Engineer: The target is a transcriptional regulator from Saccharothrix: MTGYTIRLRTIPFAKAMLLAGFRSDYVLSKAMGVNRTTVTRVRTGELNPGAAFVAGALTALSPLDFDDLFEIVRP

The starting antibody Fv, numbered sequentially along each chain, is: VH: QVQLQESGPGLVKPSETLSLTCAVSGYSVSSLKLWGWIRQPPGKGLEWIGSIYYNGTTNYNPSLKSRVTISVDTSKNQFSLKLSSVTAADTAVYYCAGTPDPLIPFDNWGQGTLVTVSS VL: QSVLTQPPSVSAAPGQKVTISCSGSSSNVDILFVSWYQQLPGTAPKLLIYDNNKRPSGIPDRFSGSKSGTSATLGITGLQTGDEADYYCGTILNFSERVFGGGTKLEIK

Modelled complex:
């Protein structure tokens, strides 16, 4: 099995959200238009980022791009 | 290794536009994601002028914002600074700098070039 | 006046330890991630510390950083004559605005 998946860059993401003024998962979730529990689960590694999360993050944390916040990995 | 080199006139007359170019070598300009200009008046501290993200998004020091334009030219592997309506207060060593990660401070700096504003 | 306040100078003898402080000038300034730069005479600044306490590759561990609230400290142990330089703290405000402290001259006596 050589499939690719997306992982969150946990430390860069946490840093970016604080610098952008989003001081909690709740506040960030409102800016991203996703459920707070989705933000929490993605940040803890419990859930892989889906399309809504990726789009919401790139919108809320502009001008950061995909490579700043996410990585493509092959386990 | 990334190398940055400032170029431009060392003398600019008051009220004119200061114009500098930073040539990037060793890497594509798109490999460092954030580029910036920092200046230092003789004997004084560092002042951030502004930055440009590789996608063209700019951010400027609020105290200079009305006079600053930063742009990138990917075909020449360069980025530039224009500072309009200069006075003697704009005399400084001007540095270009870059970082591969916009969340990390500038870790690649040019040598700096002195620009003097004088009649 | 600068958003970040540093003492104008500090001095110490070779082999000693010195600390250099950096603080927000107002309680309304959030200082989340502090960096430190060394500027040797006639040269460009060199990054010593980022993210409050992290060293880039090639920076010896006798340089250290810490942060508490709105105050940050650069520590230098085993001082060498080559450490005589200006030291600047820096931070990112409002996501994209970058600021520097006024600088501290380290004199080795």
């Amino acid at each position: 099995m050589t499939g690719y998946t997306i992982r969150l860059r946990t430390i860069p993401f946490a840093k970016a959200m604080l610098l952008a003024g989003f001081r909690s998962d709740y506040v960030l979730s409102k800016a991203m238009g996703v459920n707070r529990t989705t933000v929490t689960r993605v940040r803890t590694g419990e859930l892989n980022p889906g399309a809504a999360f990726v789009a919401g993050a790139l919108t809320a944390l502009s001008p950061l791009d995909f490579d700043d916040l996410f990585e493509i990995v092959r386990p | 290794q990334v190398q940055l080199q400032e170029s431009g006139p060392g003398l600019v007359k008051p009220s004119e536009t200061l114009s500098l170019t930073c040539a990037v070598s060793g890497y594509s300009v798109s490999s460092l994601k954030l580029w910036g200009w920092i200046r230092q008046p003789p004997g004084k501290g560092l002042e951030w002028i502004g930055s440009i993200y590789y996608n063209g998004t700019t951010n400027y020091n609020p105290s200079l914002k009305s006079r600053v334009t930063i742009s990138v030219d990917t075909s020449k592997n360069q980025f530039s600074l224009k500072l309009s309506s200069v006075t003697a207060a704009d005399t400084a060593v001007y540095y270009c700098a870059g970082t591969p990660d916009p969340l990390i401070p500038f870790d690649n700096w040019g040598q700096g070039t002195l620009v003097t504003v004088s009649s | 006046q600068s958003v970040l306040t540093q003492p104008p100078s500090v001095s110490a003898a070779p082999g000693q330890k010195v600390t250099i402080s950096c603080s927000g000038s107002s309680s309304n300034v959030d200082i989340l991630f502090v960096s430190w730069y060394q500027q040797l005479p006639g040269t460009a600044p060199k990054l010593l510390i980022y993210d409050n306490n992290k060293r880039p590759s090639g920076i010896p561990d006798r340089f250290s950083g810490s942060k508490s609230g709105t105050s940050a400290t650069l520590g230098i142990t085993g001082l060498q004559t080559g450490d005589e330089a200006d030291y600047y703290c820096g931070t990112i405000l409002n996501f994209s605005e970058r600021v520097f402290g006024g600088g501290t001259k380290l004199e080795i006596k």

Analyst: All structures and changes in binding here are predictions, not measurements.

Engineer: The first step combines heavy-chain L103H with light-chain D30P and F95R. On the target, Leu103 touches Pro12, Lys15, Ala16 and Leu64, Asp30 pairs with Arg23, and Phe95 covers a hydrophobic patch including Ala16, Leu19, Ala20 and Leu64. What happens?

Analyst: It ranks lower, so the start remains the working design. His103 trades Pro12 for Leu19, Pro30 loses the salt bridge, and Arg95 abandons most of the patch, which probably suits a charged group poorly.

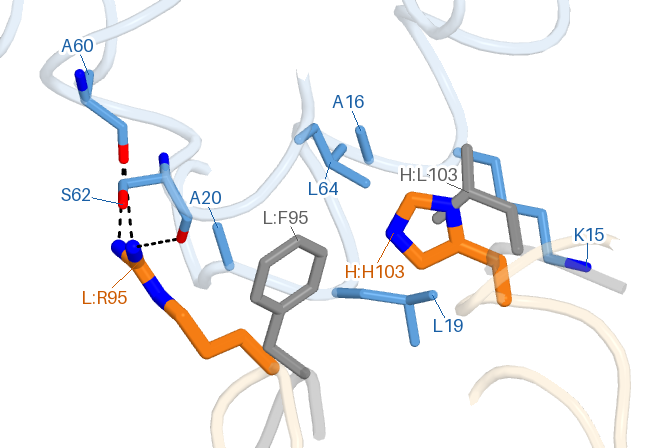
Light-chain F95R and heavy-chain L103H near Lys15, Leu19 and Leu64, with old side chains gray, new ones orange and target residues blue. The close-ups each come from a single predicted structure, whose polar contacts are dashed; the text follows the consensus of the predictions, so the two can differ.

Engineer: What about heavy-chain Y54K with light-chain I92W? Tyr54 hydrogen-bonds to the target's Asp65, and Ile92 touches its Leu19.

Analyst: The pair is predicted to improve binding and enters the working design. Lys54 has no lasting contact, while Trp92 reaches both Leu19 and Lys15. Extra buried surface or a positive charge near target aspartates could help.

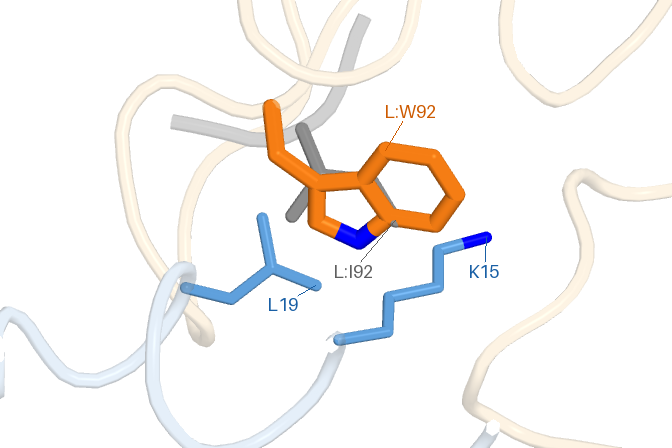
Light-chain I92W beside the target's Lys15 and Leu19.

Engineer: Next come heavy-chain Y53D and light-chain L32Y. Tyr53 rests on the target's Pro63, and Leu32 on its Leu18 and Arg23.

Analyst: They are predicted to be severely damaging. Asp53 still meets Pro63, but heavy-chain Thr57 loses it, and Tyr32 only grazes Leu18. Aspartate may be unwelcome beside this acidic stretch of target.

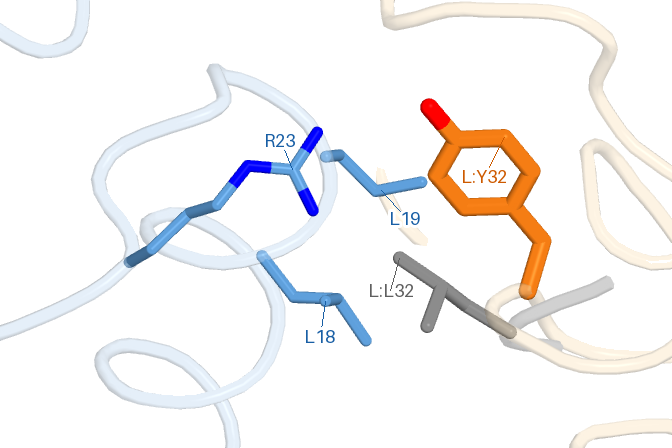
Light-chain L32Y near the target's Leu18 and Arg23.

Engineer: And light-chain L32I with F95Y? Leu32 touches the target's Leu18 and Arg23, while Phe95 covers the hydrophobic patch.

Analyst: These are predicted to be tolerated, without gain, and are not kept. Ile32 retains only Leu18. Tyr95 loses Ala16 but hydrogen-bonds to the Leu61 backbone, possibly an even exchange.

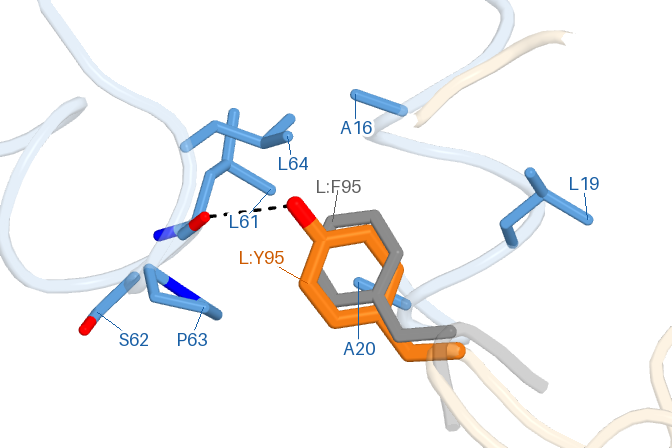
Light-chain F95Y near the target's Ala16, Leu19 and Leu61.

Engineer: Take heavy-chain T57V and L103V. Thr57 touches the target's Pro63, and Leu103 spans its Pro12, Lys15, Ala16 and Leu64.

Analyst: This underperforms in silico. Val57 keeps Pro63, but Val103 loses Pro12 and Leu64 while gaining Leu19. Valine may be too short to span that site.

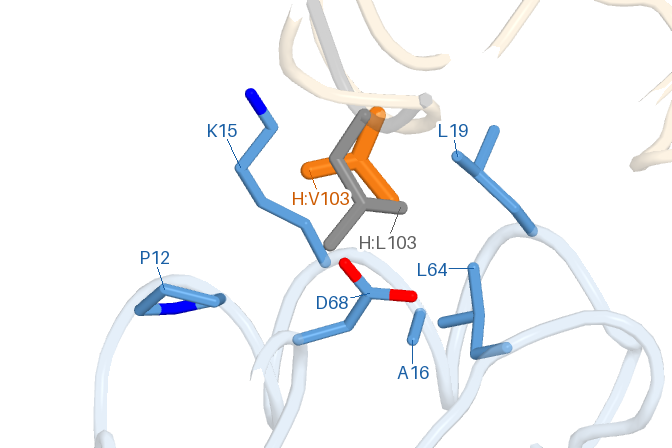
Heavy-chain L103V near the target's Pro12, Lys15 and Leu64.

Engineer: How about light-chain D30Q, L32I and N94V? On the target, Asp30 pairs with Arg23, Leu32 touches Leu18 and Arg23, and Asn94 brushes Leu19.

Analyst: The ranking hardly moves, and the working design stands. All three new residues make only glancing contact, suggesting that the Arg23 salt bridge is dispensable.

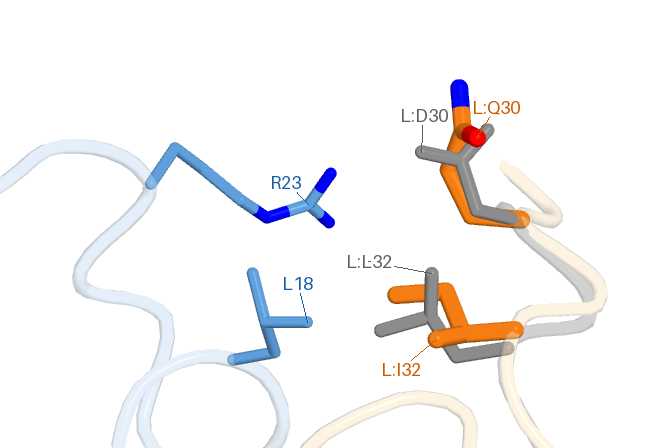
Light-chain L32I and D30Q near the target's Leu18 and Arg23.

Engineer: Consider heavy-chain W35L and I104L with light-chain F95L. Trp35 has no stable target contact, Ile104 skims the target's Lys15, and Phe95 fills the hydrophobic patch.

Analyst: The combination is computed to be favorable, and all three carry forward. Leu95 preserves the patch contacts and the backbone hydrogen bond to Leu19, and the other two add nothing. The contacts leave this gain unexplained.

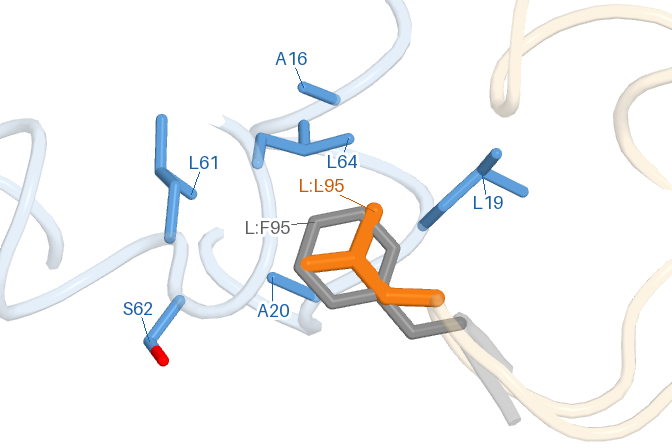
Light-chain F95L among the target's Ala16, Leu19, Ala20 and Leu64.

Engineer: Suppose heavy-chain Y53M accompanies light-chain L95F. Tyr53 lies against the target's Pro63, and Leu95 occupies the patch.

Analyst: That is predicted to impair binding. Met53 keeps Pro63, and Phe95 adds it but loses the backbone bond to Leu19. Losing that bond or the tyrosine ring could be responsible.

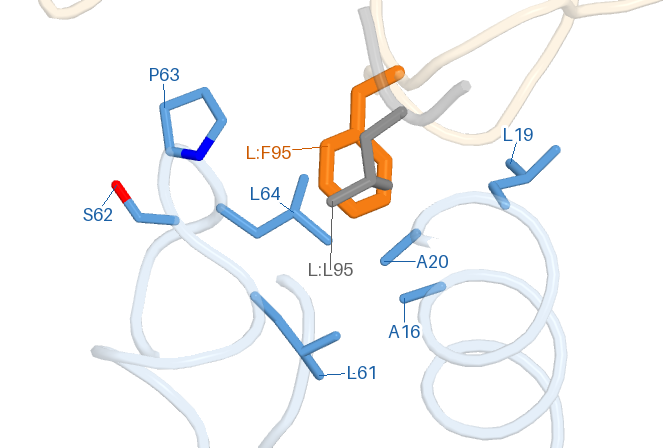
Light-chain L95F near the target's Leu19, Pro63 and Leu64.

Engineer: What of heavy-chain Y53F, L103F and L104I? On the target, Tyr53 touches Pro63, Leu103 touches Pro12, Ala16 and Leu64 and makes a backbone hydrogen bond to Lys15, and Leu104 grazes Lys15.

Analyst: They rank lower. Phe53 retains Pro63, Ile104 drifts clear, and Phe103 packs well but loses the hydrogen bond. Its bulk may displace the loop.

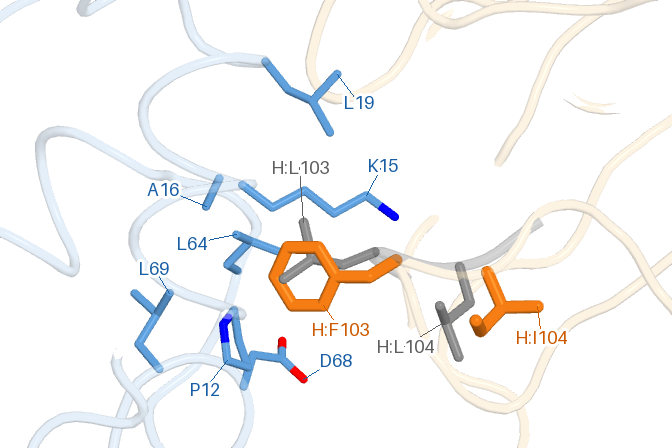
Heavy-chain L103F and L104I near the target's Pro12, Lys15 and Leu64.

Engineer: Now heavy-chain K33L, Y53R and L103S, plus light-chain F33Y. Lys33 pairs with the target's Asp65 and Asp68, Tyr53 meets Pro63, Leu103 spans Pro12 to Leu64, and Phe33 covers Lys15, Leu18 and Leu19.

Analyst: The set is computed to be highly unfavorable. Leu33 forfeits both salt bridges, Arg53 leaves Pro63 to pair with Asp68, Ser103 loses Ala16 and Leu64, and Tyr33 loses Leu18. One new salt bridge apparently cannot offset so much.

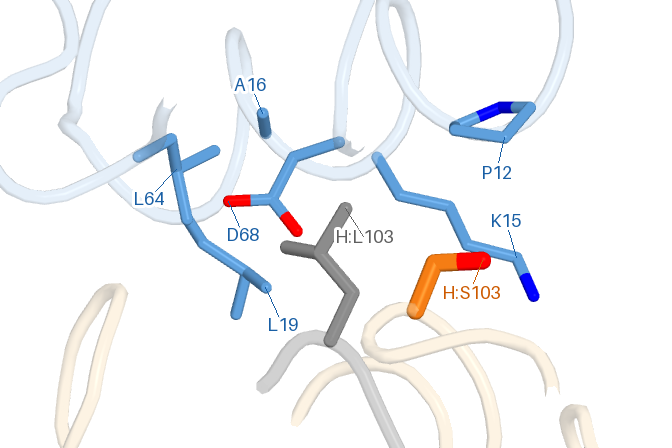
Heavy-chain L103S near the target's Pro12, Lys15 and Leu64.

Engineer: And heavy-chain S28P with light-chain L32E, W92I and N94S? Ser28 makes no lasting contact. On the target, Leu32 touches Leu18, Trp92 touches Lys15 and Leu19, and Asn94 brushes Leu19.

Analyst: This outperforms the working design in silico and replaces it. Pro28 and Glu32 have no stable contacts, Ile92 touches only Leu19, and Ser94 still brushes it. Fewer contacts don't explain a gain, though proline might stiffen its loop.

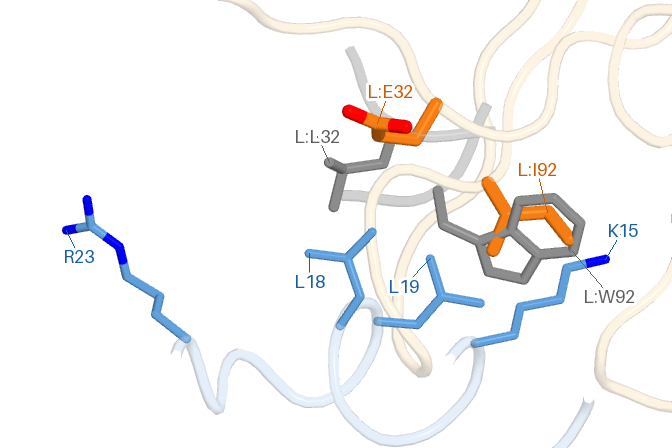
Light-chain W92I and L32E near the target's Lys15, Leu18 and Leu19.

Engineer: Next are heavy-chain N55E and light-chain F33W and I92M. Asn55 skims the target's Pro63, Phe33 covers its Lys15, Leu18 and Leu19, and Ile92 touches Leu19.

Analyst: They are predicted to be neutral and are left behind. Glu55 settles against Pro63, while Trp33 and Met92 keep the same partners. This face seems to accept some variety in large hydrophobic residues.

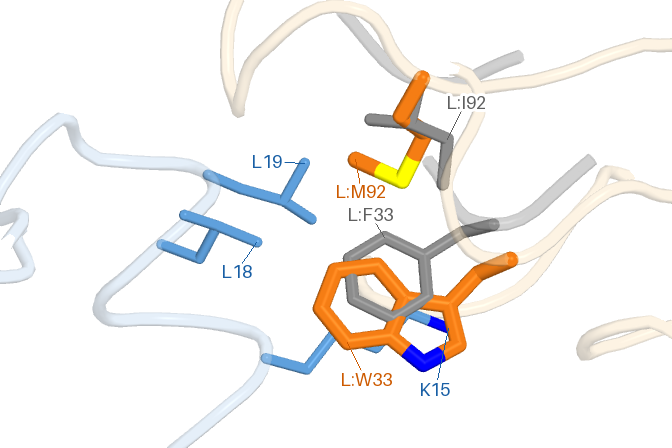
Light-chain F33W and I92M beside the target's Lys15, Leu18 and Leu19.

Engineer: What about heavy-chain Y53F and T57L, where both current residues touch the target's Pro63?

Analyst: Binding is predicted to be impaired. Both replacements still touch Pro63, so contacts offer no explanation. The hydroxyls might matter, or leucine might fit less well.

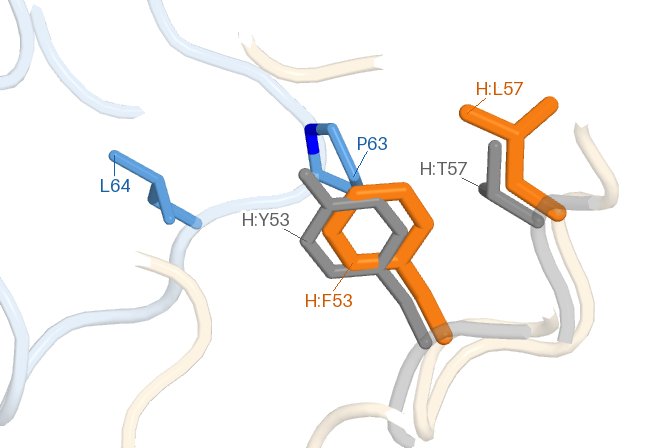
Heavy-chain Y53F and T57L near the target's Pro63 and Leu64.

Engineer: Consider light-chain F33Y, S94A and L95I. On the target, Phe33 covers Lys15, Leu18 and Leu19, Ser94 grazes Leu19, and Leu95 touches Leu19, Ala20 and Leu64.

Analyst: The result ranks lower. Tyr33 keeps its partners, Ala94 gains a backbone bond to Leu19, and light-chain Glu32 pairs with Arg23. However, Ile95 shifts its packing from Leu19 to Ala16, so its branching may fit poorly.

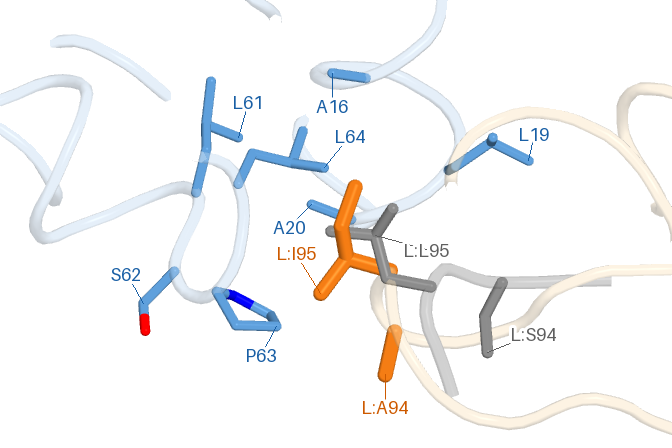
Light-chain L95I and S94A near the target's Ala16, Leu19 and Ala20.

Engineer: And heavy-chain T57N with light-chain I92P? Thr57 touches the target's Pro63, and Ile92 its Leu19.

Analyst: They underperform in silico. Both contacts survive, leaving the cause unclear, although proline could strain the light-chain loop.

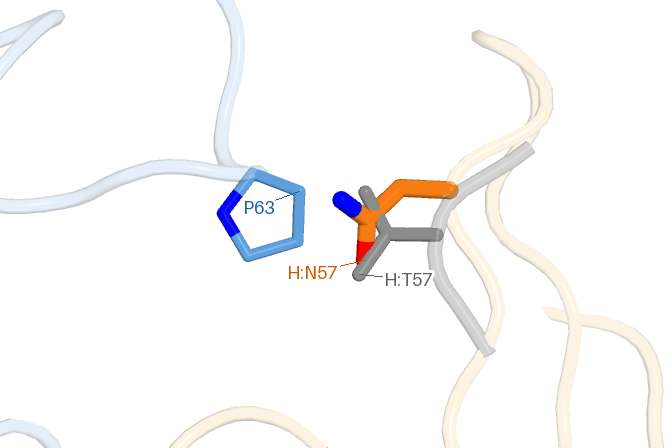
Heavy-chain T57N beside the target's Pro63.

Engineer: Take heavy-chain Y53V with light-chain L95I. Tyr53 rests on the target's Pro63, and Leu95 on its Leu19, Ala20 and Leu64.

Analyst: This ranks far lower. Val53 keeps Pro63, but Ile95 retreats to Pro63 and Leu64, losing Ala20 and Leu19, backbone bond included. Isoleucine again seems ill-fitting, and the missing tyrosine may compound that.

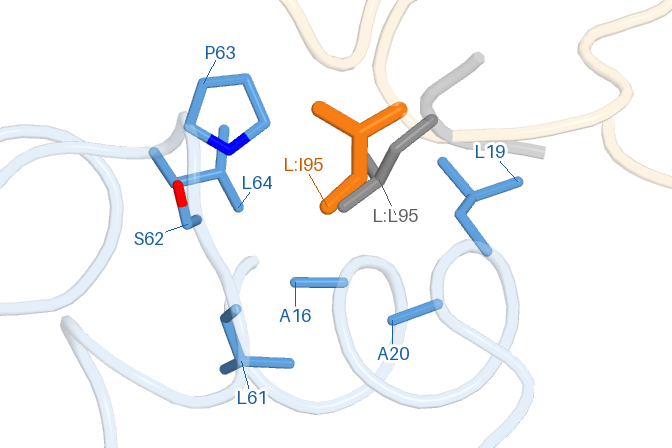
Light-chain L95I near the target's Leu19, Pro63 and Leu64.

Engineer: How do heavy-chain P102Y and light-chain E32V and D51Y fare? Pro102 touches the target's Leu64 and Asp68, Glu32 has no stable partner, and Asp51 pairs with Lys15.

Analyst: They are predicted to be very damaging. Tyr102 trades Asp68 for Pro63, Val32 gains Leu18 and Leu19, and Tyr51 touches Lys15 without a salt bridge. Heavy-chain Leu103 loses Lys15 too, and salt bridges around Asp65 rearrange. Releasing Lys15 probably outweighs the gains.

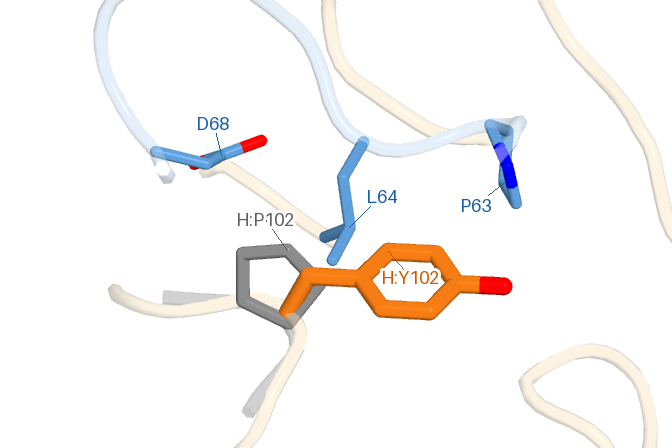
Heavy-chain P102Y near the target's Pro63, Leu64 and Asp68.

Engineer: What about heavy-chain N55D with light-chain E32Q and F33L? Asn55 brushes the target's Pro63, Glu32 lacks a stable partner, and Phe33 covers Lys15, Leu18 and Leu19.

Analyst: These are computed to be unfavorable. Asp55 still brushes Pro63, Gln32 gains Leu18, and Leu33 keeps its partners, but heavy-chain Leu103 loses its backbone bond to Lys15. A smaller residue at light-chain 33 may support Lys15 less well.

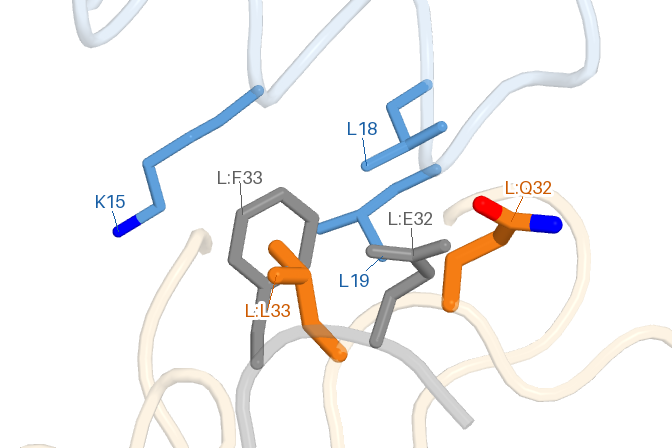
Light-chain F33L and E32Q near the target's Lys15, Leu18 and Leu19.

Engineer: Which design is best overall?

Analyst: The one from step eleven, which ranks far higher than the start and has a confidently predicted interface. It carries heavy-chain S28P, W35L, Y54K and I104L, and light-chain L32E, N94S and F95L: VH: QVQLQESGPGLVKPSETLSLTCAVSGYPVSSLKLLGWIRQPPGKGLEWIGSIYKNGTTNYNPSLKSRVTISVDTSKNQFSLKLSSVTAADTAVYYCAGTPDPLLPFDNWGQGTLVTVSS VL: QSVLTQPPSVSAAPGQKVTISCSGSSSNVDIEFVSWYQQLPGTAPKLLIYDNNKRPSGIPDRFSGSKSGTSATLGITGLQTGDEADYYCGTILSLSERVFGGGTKLEIK

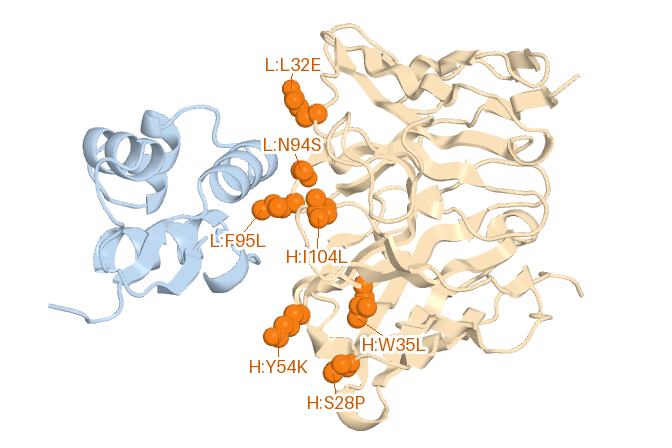
The final complex, with the target pale blue, the binder pale orange and side chains that differ from the start as orange spheres.

Engineer: What does this target want from a binder?

Analyst: Every step bundles replacements, so individual preferences are inferences. The predictions favor leucines at heavy-chain 103 and light-chain 95, covering the target's hydrophobic surface around Ala16, Leu19 and Leu64, with backbone hydrogen bonds to Lys15 and Leu19 respectively. Large hydrophobic residues at light-chain 33 and 92 cover Leu19, while heavy-chain Tyr53, Thr57 and Pro102 hold the Pro63 and Leu64 loop.

They also favor matched charges: heavy-chain Lys33 against the target's Asp65 and Asp68, and light-chain Asp51 against its Lys15. Contact with Arg23 seems optional.

They argue against replacing heavy-chain Tyr53, Thr57 or Leu103, putting arginine or isoleucine at light-chain 95, and giving up those salt bridges or backbone bonds for extra contacts elsewhere.